The starting design is an antibody Fv that sits across a helical stretch and the neighbouring strands and loops of its target, an iron-sulfur cluster biosynthesis family protein from Allobaculum.

Target: MLTITDAAANVLKPMLEENHADGLMATLHQTCCSAAPVFQMVRYEEGDKPVEINGIKVLMDEDTAKYCDDAFVDLQNGELMVFAPAEGGGCGCGGHHDH

Starting design: VH: QVQLQQSGPRLVRPSQTLSLTCAISGDSVSNNFIRWNWIRQSPSRGLEWLGYTSYNIEWKNDYAVSVKSRITVNPDTSRNQFTLQLNSVTPEDTALYYCARRFGPGLFSYWGQGTLVTVSS VL: QSALTQPASVSGSPGQSITISCTGTSSDIGYYDFVSWYQQHPDKAPKVLLYYVNNRYSGVSSRFSGSKSGNTASLTISGLQAEDQADYHCSSRARSGTMVFGGGTKLTVL

Numbering is sequential along each chain. Binder residues are marked heavy or light, and all others belong to the target. Heavy Phe33 and heavy Phe103 cover a largely hydrophobic surface around target Met15, Phe39, Met41 and Leu80. Heavy Arg35 and light Arg93 form salt bridges with Glu18, as heavy Arg101 does with Glu79, while light-chain tyrosines surround Asn77 and Gly78.

All structures and binding effects here are computed, not measured.

## Round 1

What happens with light F34I + R56S, in CDR-L1 and CDR-L2?

Result: The variant ranks worse than the start and is dropped. Light Phe34 rests against target Val11 and Pro14, whereas isoleucine finds no lasting contact. Light Arg56 only grazes Asn77, so losing the ring is the likelier cause.

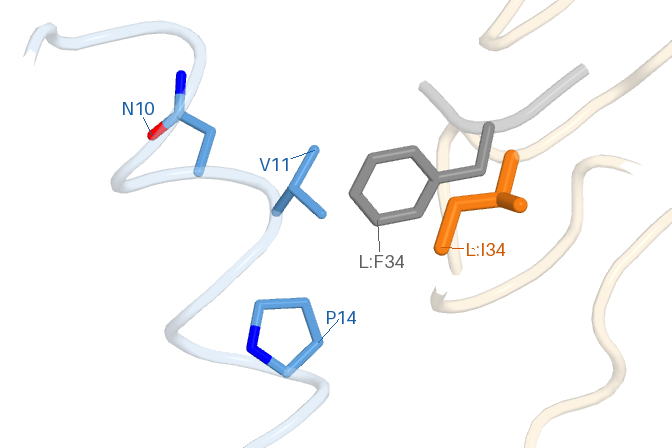
Light F34I near target Asn10, Val11 and Pro14, with the old side chain gray, the new one orange and target residues blue. Dashes in these pictures mark polar contacts in a single prediction; the text follows the consensus of the predictions, so the two can differ.

## Round 2

How does the starting design take heavy I34F + G106V, in CDR-H1 and CDR-H3?

Result: Predicted binding is far weaker. Neither original residue steadily contacts the target, and the variant cannot be placed reliably, so contacts do not explain the loss.

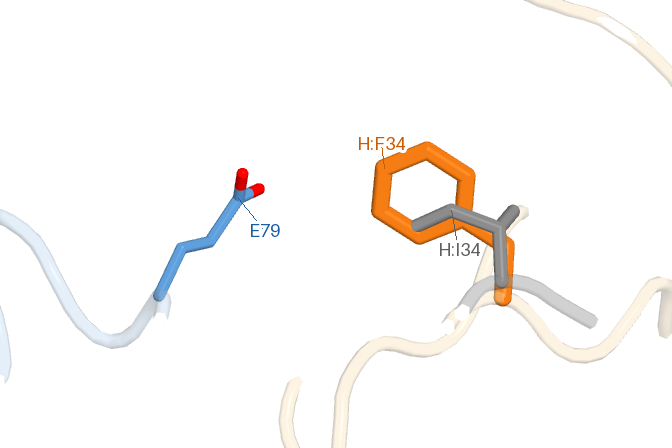
Heavy I34F, shown with target Glu79.

## Round 3

What if the pairing is heavy N32P + G106V instead?

Result: This ranks worse, and the start remains the working design. Heavy Asn32 in CDR-H1 lies against Gln40 and hydrogen-bonds to the Met41 backbone. Proline cannot donate a hydrogen bond and merely brushes the target, which may explain the decline. Heavy Val106 makes no steady contact here.

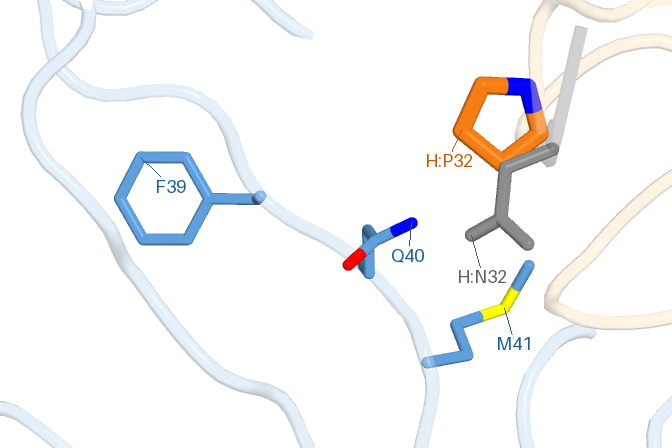
Heavy N32P beside target Phe39, Gln40 and Met41.

## Round 4

What follows from heavy R101L + light R93S, one in each CDR3?

Result: The pair is predicted to diminish binding greatly. It removes salt bridges to Glu79 and Glu18, and no dependable pose emerges. Lost charge pairing is a plausible cause, though the two effects cannot be separated.

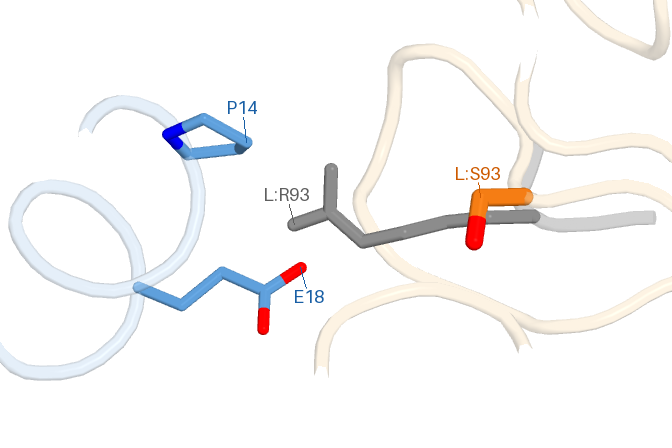
Light R93S with target Pro14 and Glu18.

## Round 5

How about removing two CDR-L2 hydroxyls with light Y52F + Y57F?

Result: The variant ranks far worse, and its placement is uncertain. In the working design, light Tyr52 hydrogen-bonds to the Gly78 backbone and light Tyr57 leans on Asn77. Both rings survive, suggesting that at least one hydroxyl matters.

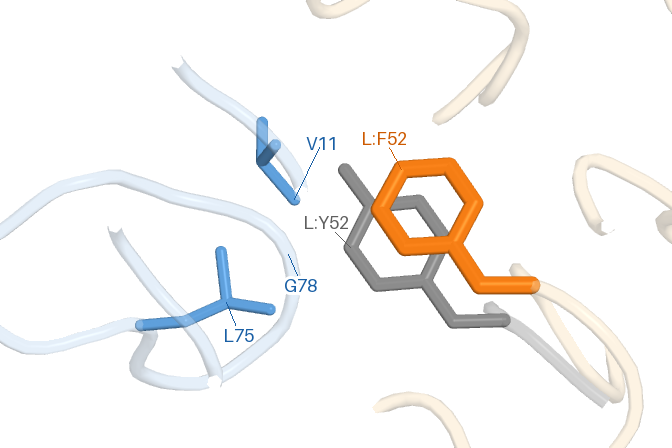
Light Y52F with target Val11, Leu75 and Gly78.

## Round 6

What do you expect from heavy N31A + light R93Y, in CDR-H1 and CDR-L3?

Result: The variant is predicted to bind far more tightly and becomes the working design. Light Tyr93 replaces the Glu18 salt bridge with a hydrogen bond and lays its ring against Pro14, while heavy Arg35 still pairs with Glu18. Heavy position 31 has no steady contact before or after, so the tyrosine probably contributes more, though it is not tested alone.

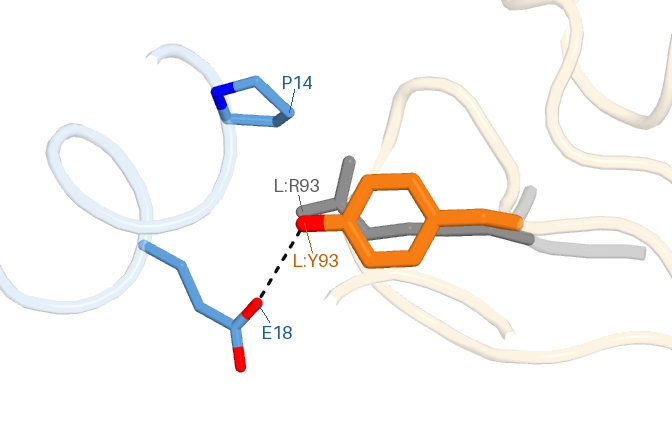
Light R93Y with target Pro14 and Glu18.

## Round 7

On this background, what does heavy G106V + S109T do in CDR-H3?

Result: It ranks better, and both mutations are carried forward. Where glycine had no steady contact, heavy Val106 now nestles against Val11, Leu75 and Gly78. Heavy position 109 gives up a faint contact with Glu79. Hydrophobic filling may explain the gain, but apparently depends on context, since the same valine appears in two earlier losses.

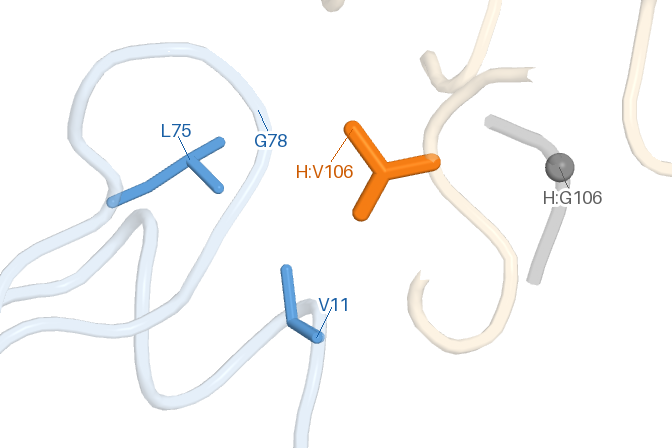
Heavy G106V with target Val11, Leu75 and Gly78.

## Round 8

Where does heavy D27N + F103H, in CDR-H1 and CDR-H3, leave us?

Result: Predicted binding falls sharply against the working design. Heavy His103 gains a hydrogen bond to the Leu80 backbone but loses phenylalanine's contact with Val11, and heavy Val106 leaves Val11 and Leu75. Heavy position 27 loses only a glancing contact with His99, so disturbed CDR-H3 packing seems the likelier cost.

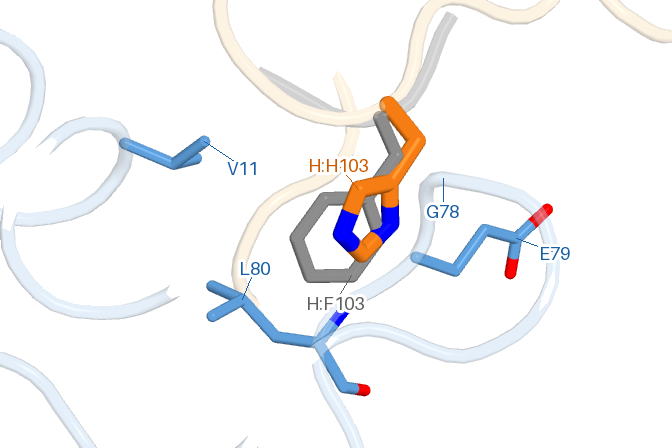
Heavy F103H with target Val11, Gly78, Glu79 and Leu80.

## Round 9

And light Y57P + S96G, in CDR-L2 and CDR-L3?

Result: This ranks far worse. Proline keeps little of the tyrosine's contact with Asn77, while light position 96 has no steady contact either way. Heavy Pro105 also loses Met15, and heavy Val106 loses Val11, hinting that altered loop shapes shift the wider fit.

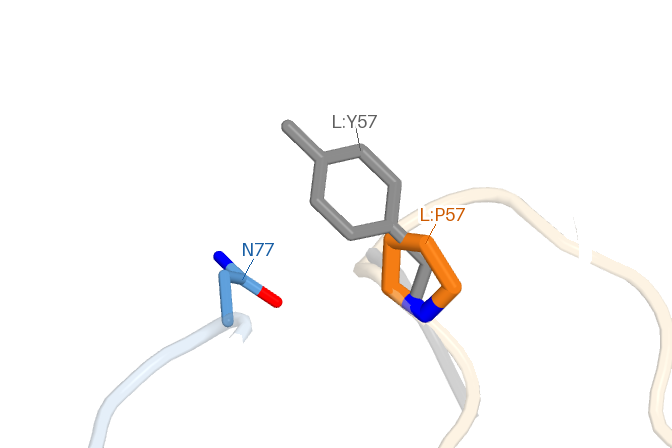
Light Y57P beside target Asn77.

## Round 10

What comes of adding a charge and a hydroxyl with heavy N32E + F103Y?

Result: The variant is predicted to bind much more weakly. Heavy Glu32 turns faint contacts with Gln40 and His99 into firmer ones, and heavy Tyr103 hydrogen-bonds to the Leu80 backbone. Yet heavy positions 103 and 106 both lose Val11. The new polar contacts apparently cannot repay the lost packing.

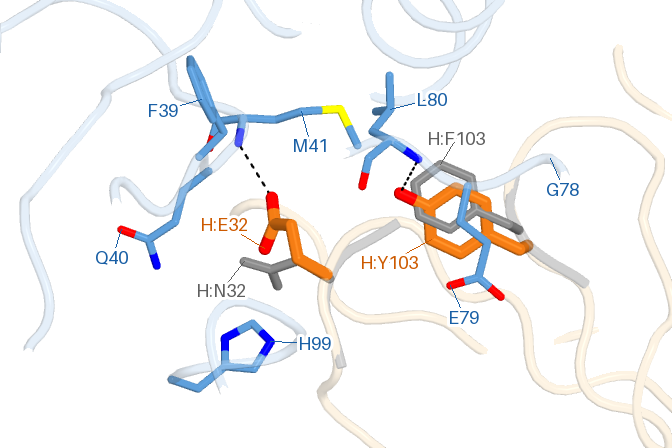
Heavy N32E + F103Y with target Gln40, Met41, Glu79, Leu80 and His99.

## Round 11

How do the conservative mutations heavy K60R + light F34Y fare?

Result: Together they rank far worse. In CDR-H2, heavy Arg60 trades lysine's packing against Glu18 for a hydrogen bond to its backbone. Light Tyr34 bonds to the Asn10 backbone and reaches Pro14 but leaves Val11. Heavy Pro105 loses Val11 and Met15, so poorer coverage of the helix may be responsible.

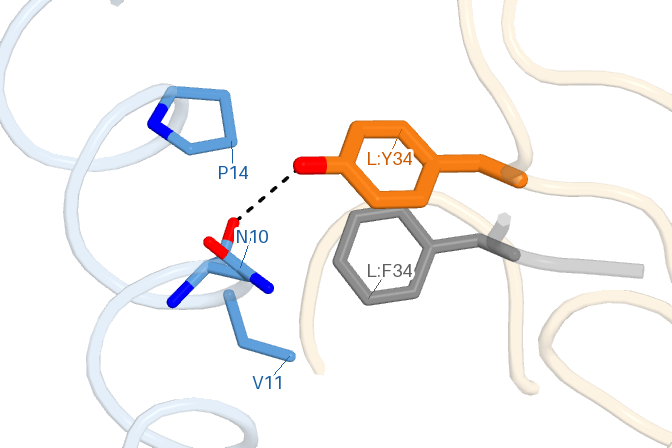
Light F34Y with target Asn10, Val11 and Pro14.

## Round 12

What is the effect of heavy F33L + V106T, in CDR-H1 and CDR-H3?

Result: The pair is predicted to diminish binding. Heavy Leu33 retains Met15 and Met41 but no longer reaches Phe39. Heavy Thr106 adds a hydrogen bond to the Gly78 backbone but loses Leu75. Either missing hydrophobic contact could account for the decline.

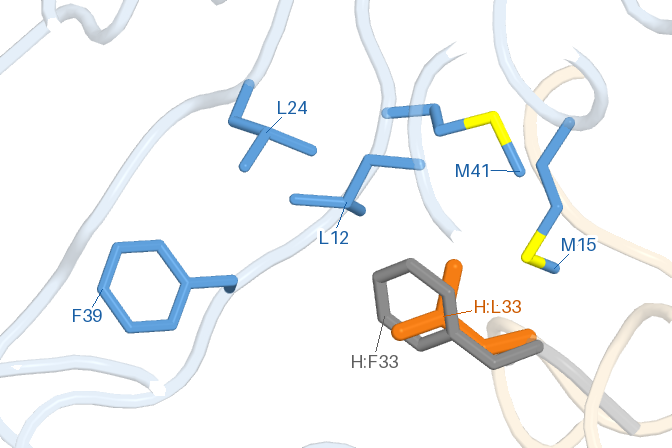
Heavy F33L among target Leu12, Met15, Leu24, Phe39 and Met41.

## Round 13

How would you rank heavy N32D + F103W, an acid and a larger ring?

Result: It ranks far worse than the working design. Heavy Asp32 settles against Gln40, and heavy Trp103 keeps phenylalanine's partners while adding Met15. Elsewhere, heavy Val106 loses Leu75 and heavy Asn56 loses its hydrogen bond to Asn19. The bulk may displace neighbours, but the contacts give no clear explanation.

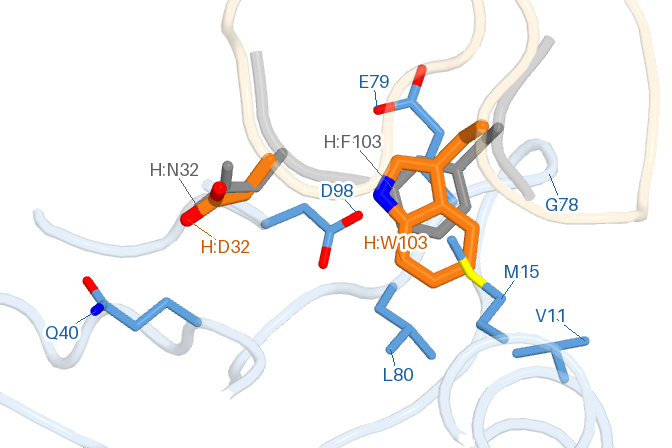
Heavy N32D + F103W with target Val11, Met15, Gln40, Glu79 and Leu80.

## Round 14

What about heavy L107Y + light F34E, in CDR-H3 and CDR-L1?

Result: Much weaker binding is predicted. Heavy Tyr107 keeps leucine's contact with Gly78, bonds to its backbone and reaches Asn77. Light Glu34, however, only skims Val11, where phenylalanine covered both Asn10 and Val11. A carboxylate probably suits that nonpolar spot poorly.

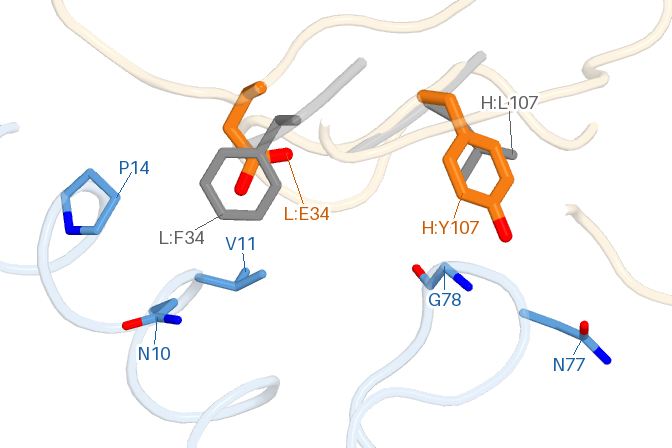
Heavy L107Y + light F34E with target Asn10, Val11, Pro14, Asn77 and Gly78.

## Round 15

What happens when each CDR2 receives an asparagine, through heavy I57N + light Y57N?

Result: The variant ranks far worse and has no reliable placement. Heavy Ile57 normally touches Ala21, Met41, Val42 and Arg43, while light Tyr57 covers Asn77. Small polar amides probably cannot replace that packing.

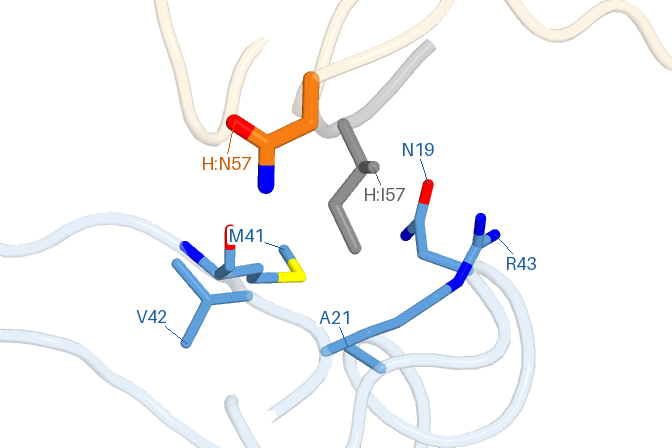
Heavy I57N, laid onto the working design's pose, with target Asn19, Ala21, Met41, Val42 and Arg43.

## Round 16

What if ring and positive charge trade places in CDR-H3, through heavy R101Y + F103K?

Result: The swap is predicted to diminish binding severely, leaving the pose uncertain. It removes the arginine paired with Glu79 and puts a charge where phenylalanine met Val11 and Leu80. Either change could be costly.

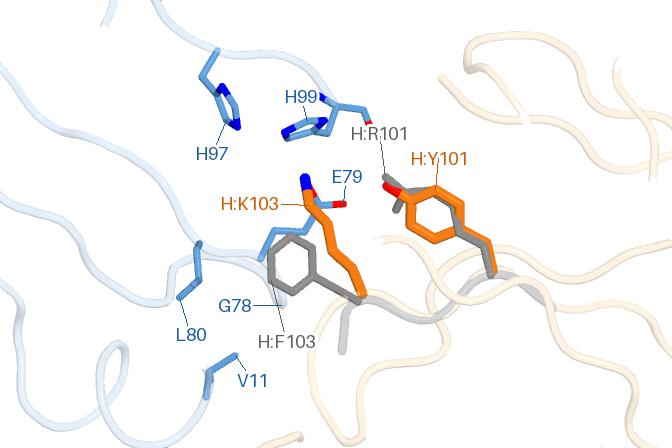
Heavy R101Y + F103K, laid onto the working design's pose, with target Val11, Gly78, Glu79 and Leu80.

## What the target wants

The best design is the one from round 7, carrying heavy N31A + G106V + S109T and light R93Y. It ranks far better than the start, and its interface is predicted with confidence.

Final design: VH: QVQLQQSGPRLVRPSQTLSLTCAISGDSVSANFIRWNWIRQSPSRGLEWLGYTSYNIEWKNDYAVSVKSRITVNPDTSRNQFTLQLNSVTPEDTALYYCARRFGPVLFTYWGQGTLVTVSS VL: QSALTQPASVSGSPGQSITISCTGTSSDIGYYDFVSWYQQHPDKAPKVLLYYVNNRYSGVSSRFSGSKSGNTASLTISGLQAEDQADYHCSSYARSGTMVFGGGTKLTVL

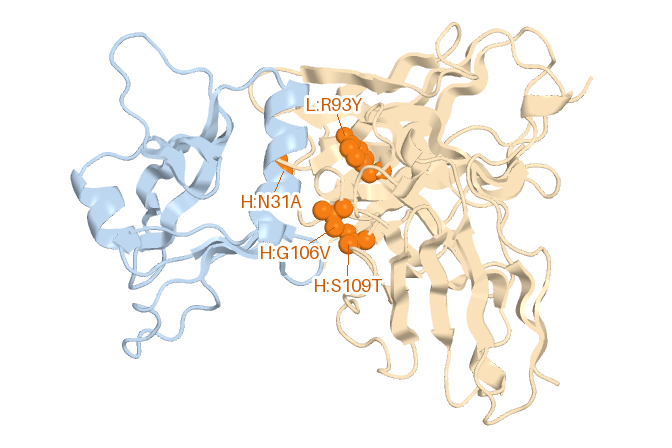
The final complex, with the target pale blue, the binder pale orange and side chains that differ from the start as orange spheres.

Because every round changes two residues, preferences at single positions are inferences. The predictions favor close hydrophobic coverage of target Val11, Met15, Phe39, Met41, Leu75 and Leu80. That means phenylalanine at heavy 33, heavy 103 and light 34, with compact nonpolar side chains at heavy Ile57, heavy Pro105 and, in this background, heavy Val106.

Around that core, they favor arginines at heavy 35 and heavy 101 opposite Glu18 and Glu79, and a tyrosine at light 93 to hydrogen-bond with Glu18. They also favor keeping the tyrosines at light 51, 52 and 57, which offer rings and hydroxyls near Asn10 and the stretch from Leu75 to Gly78.

The changes to avoid, by these predictions, are resizing the core rings or making them polar, removing the positive partner of Glu79, and gaining a backbone hydrogen bond at the expense of packing on Val11 or Leu75.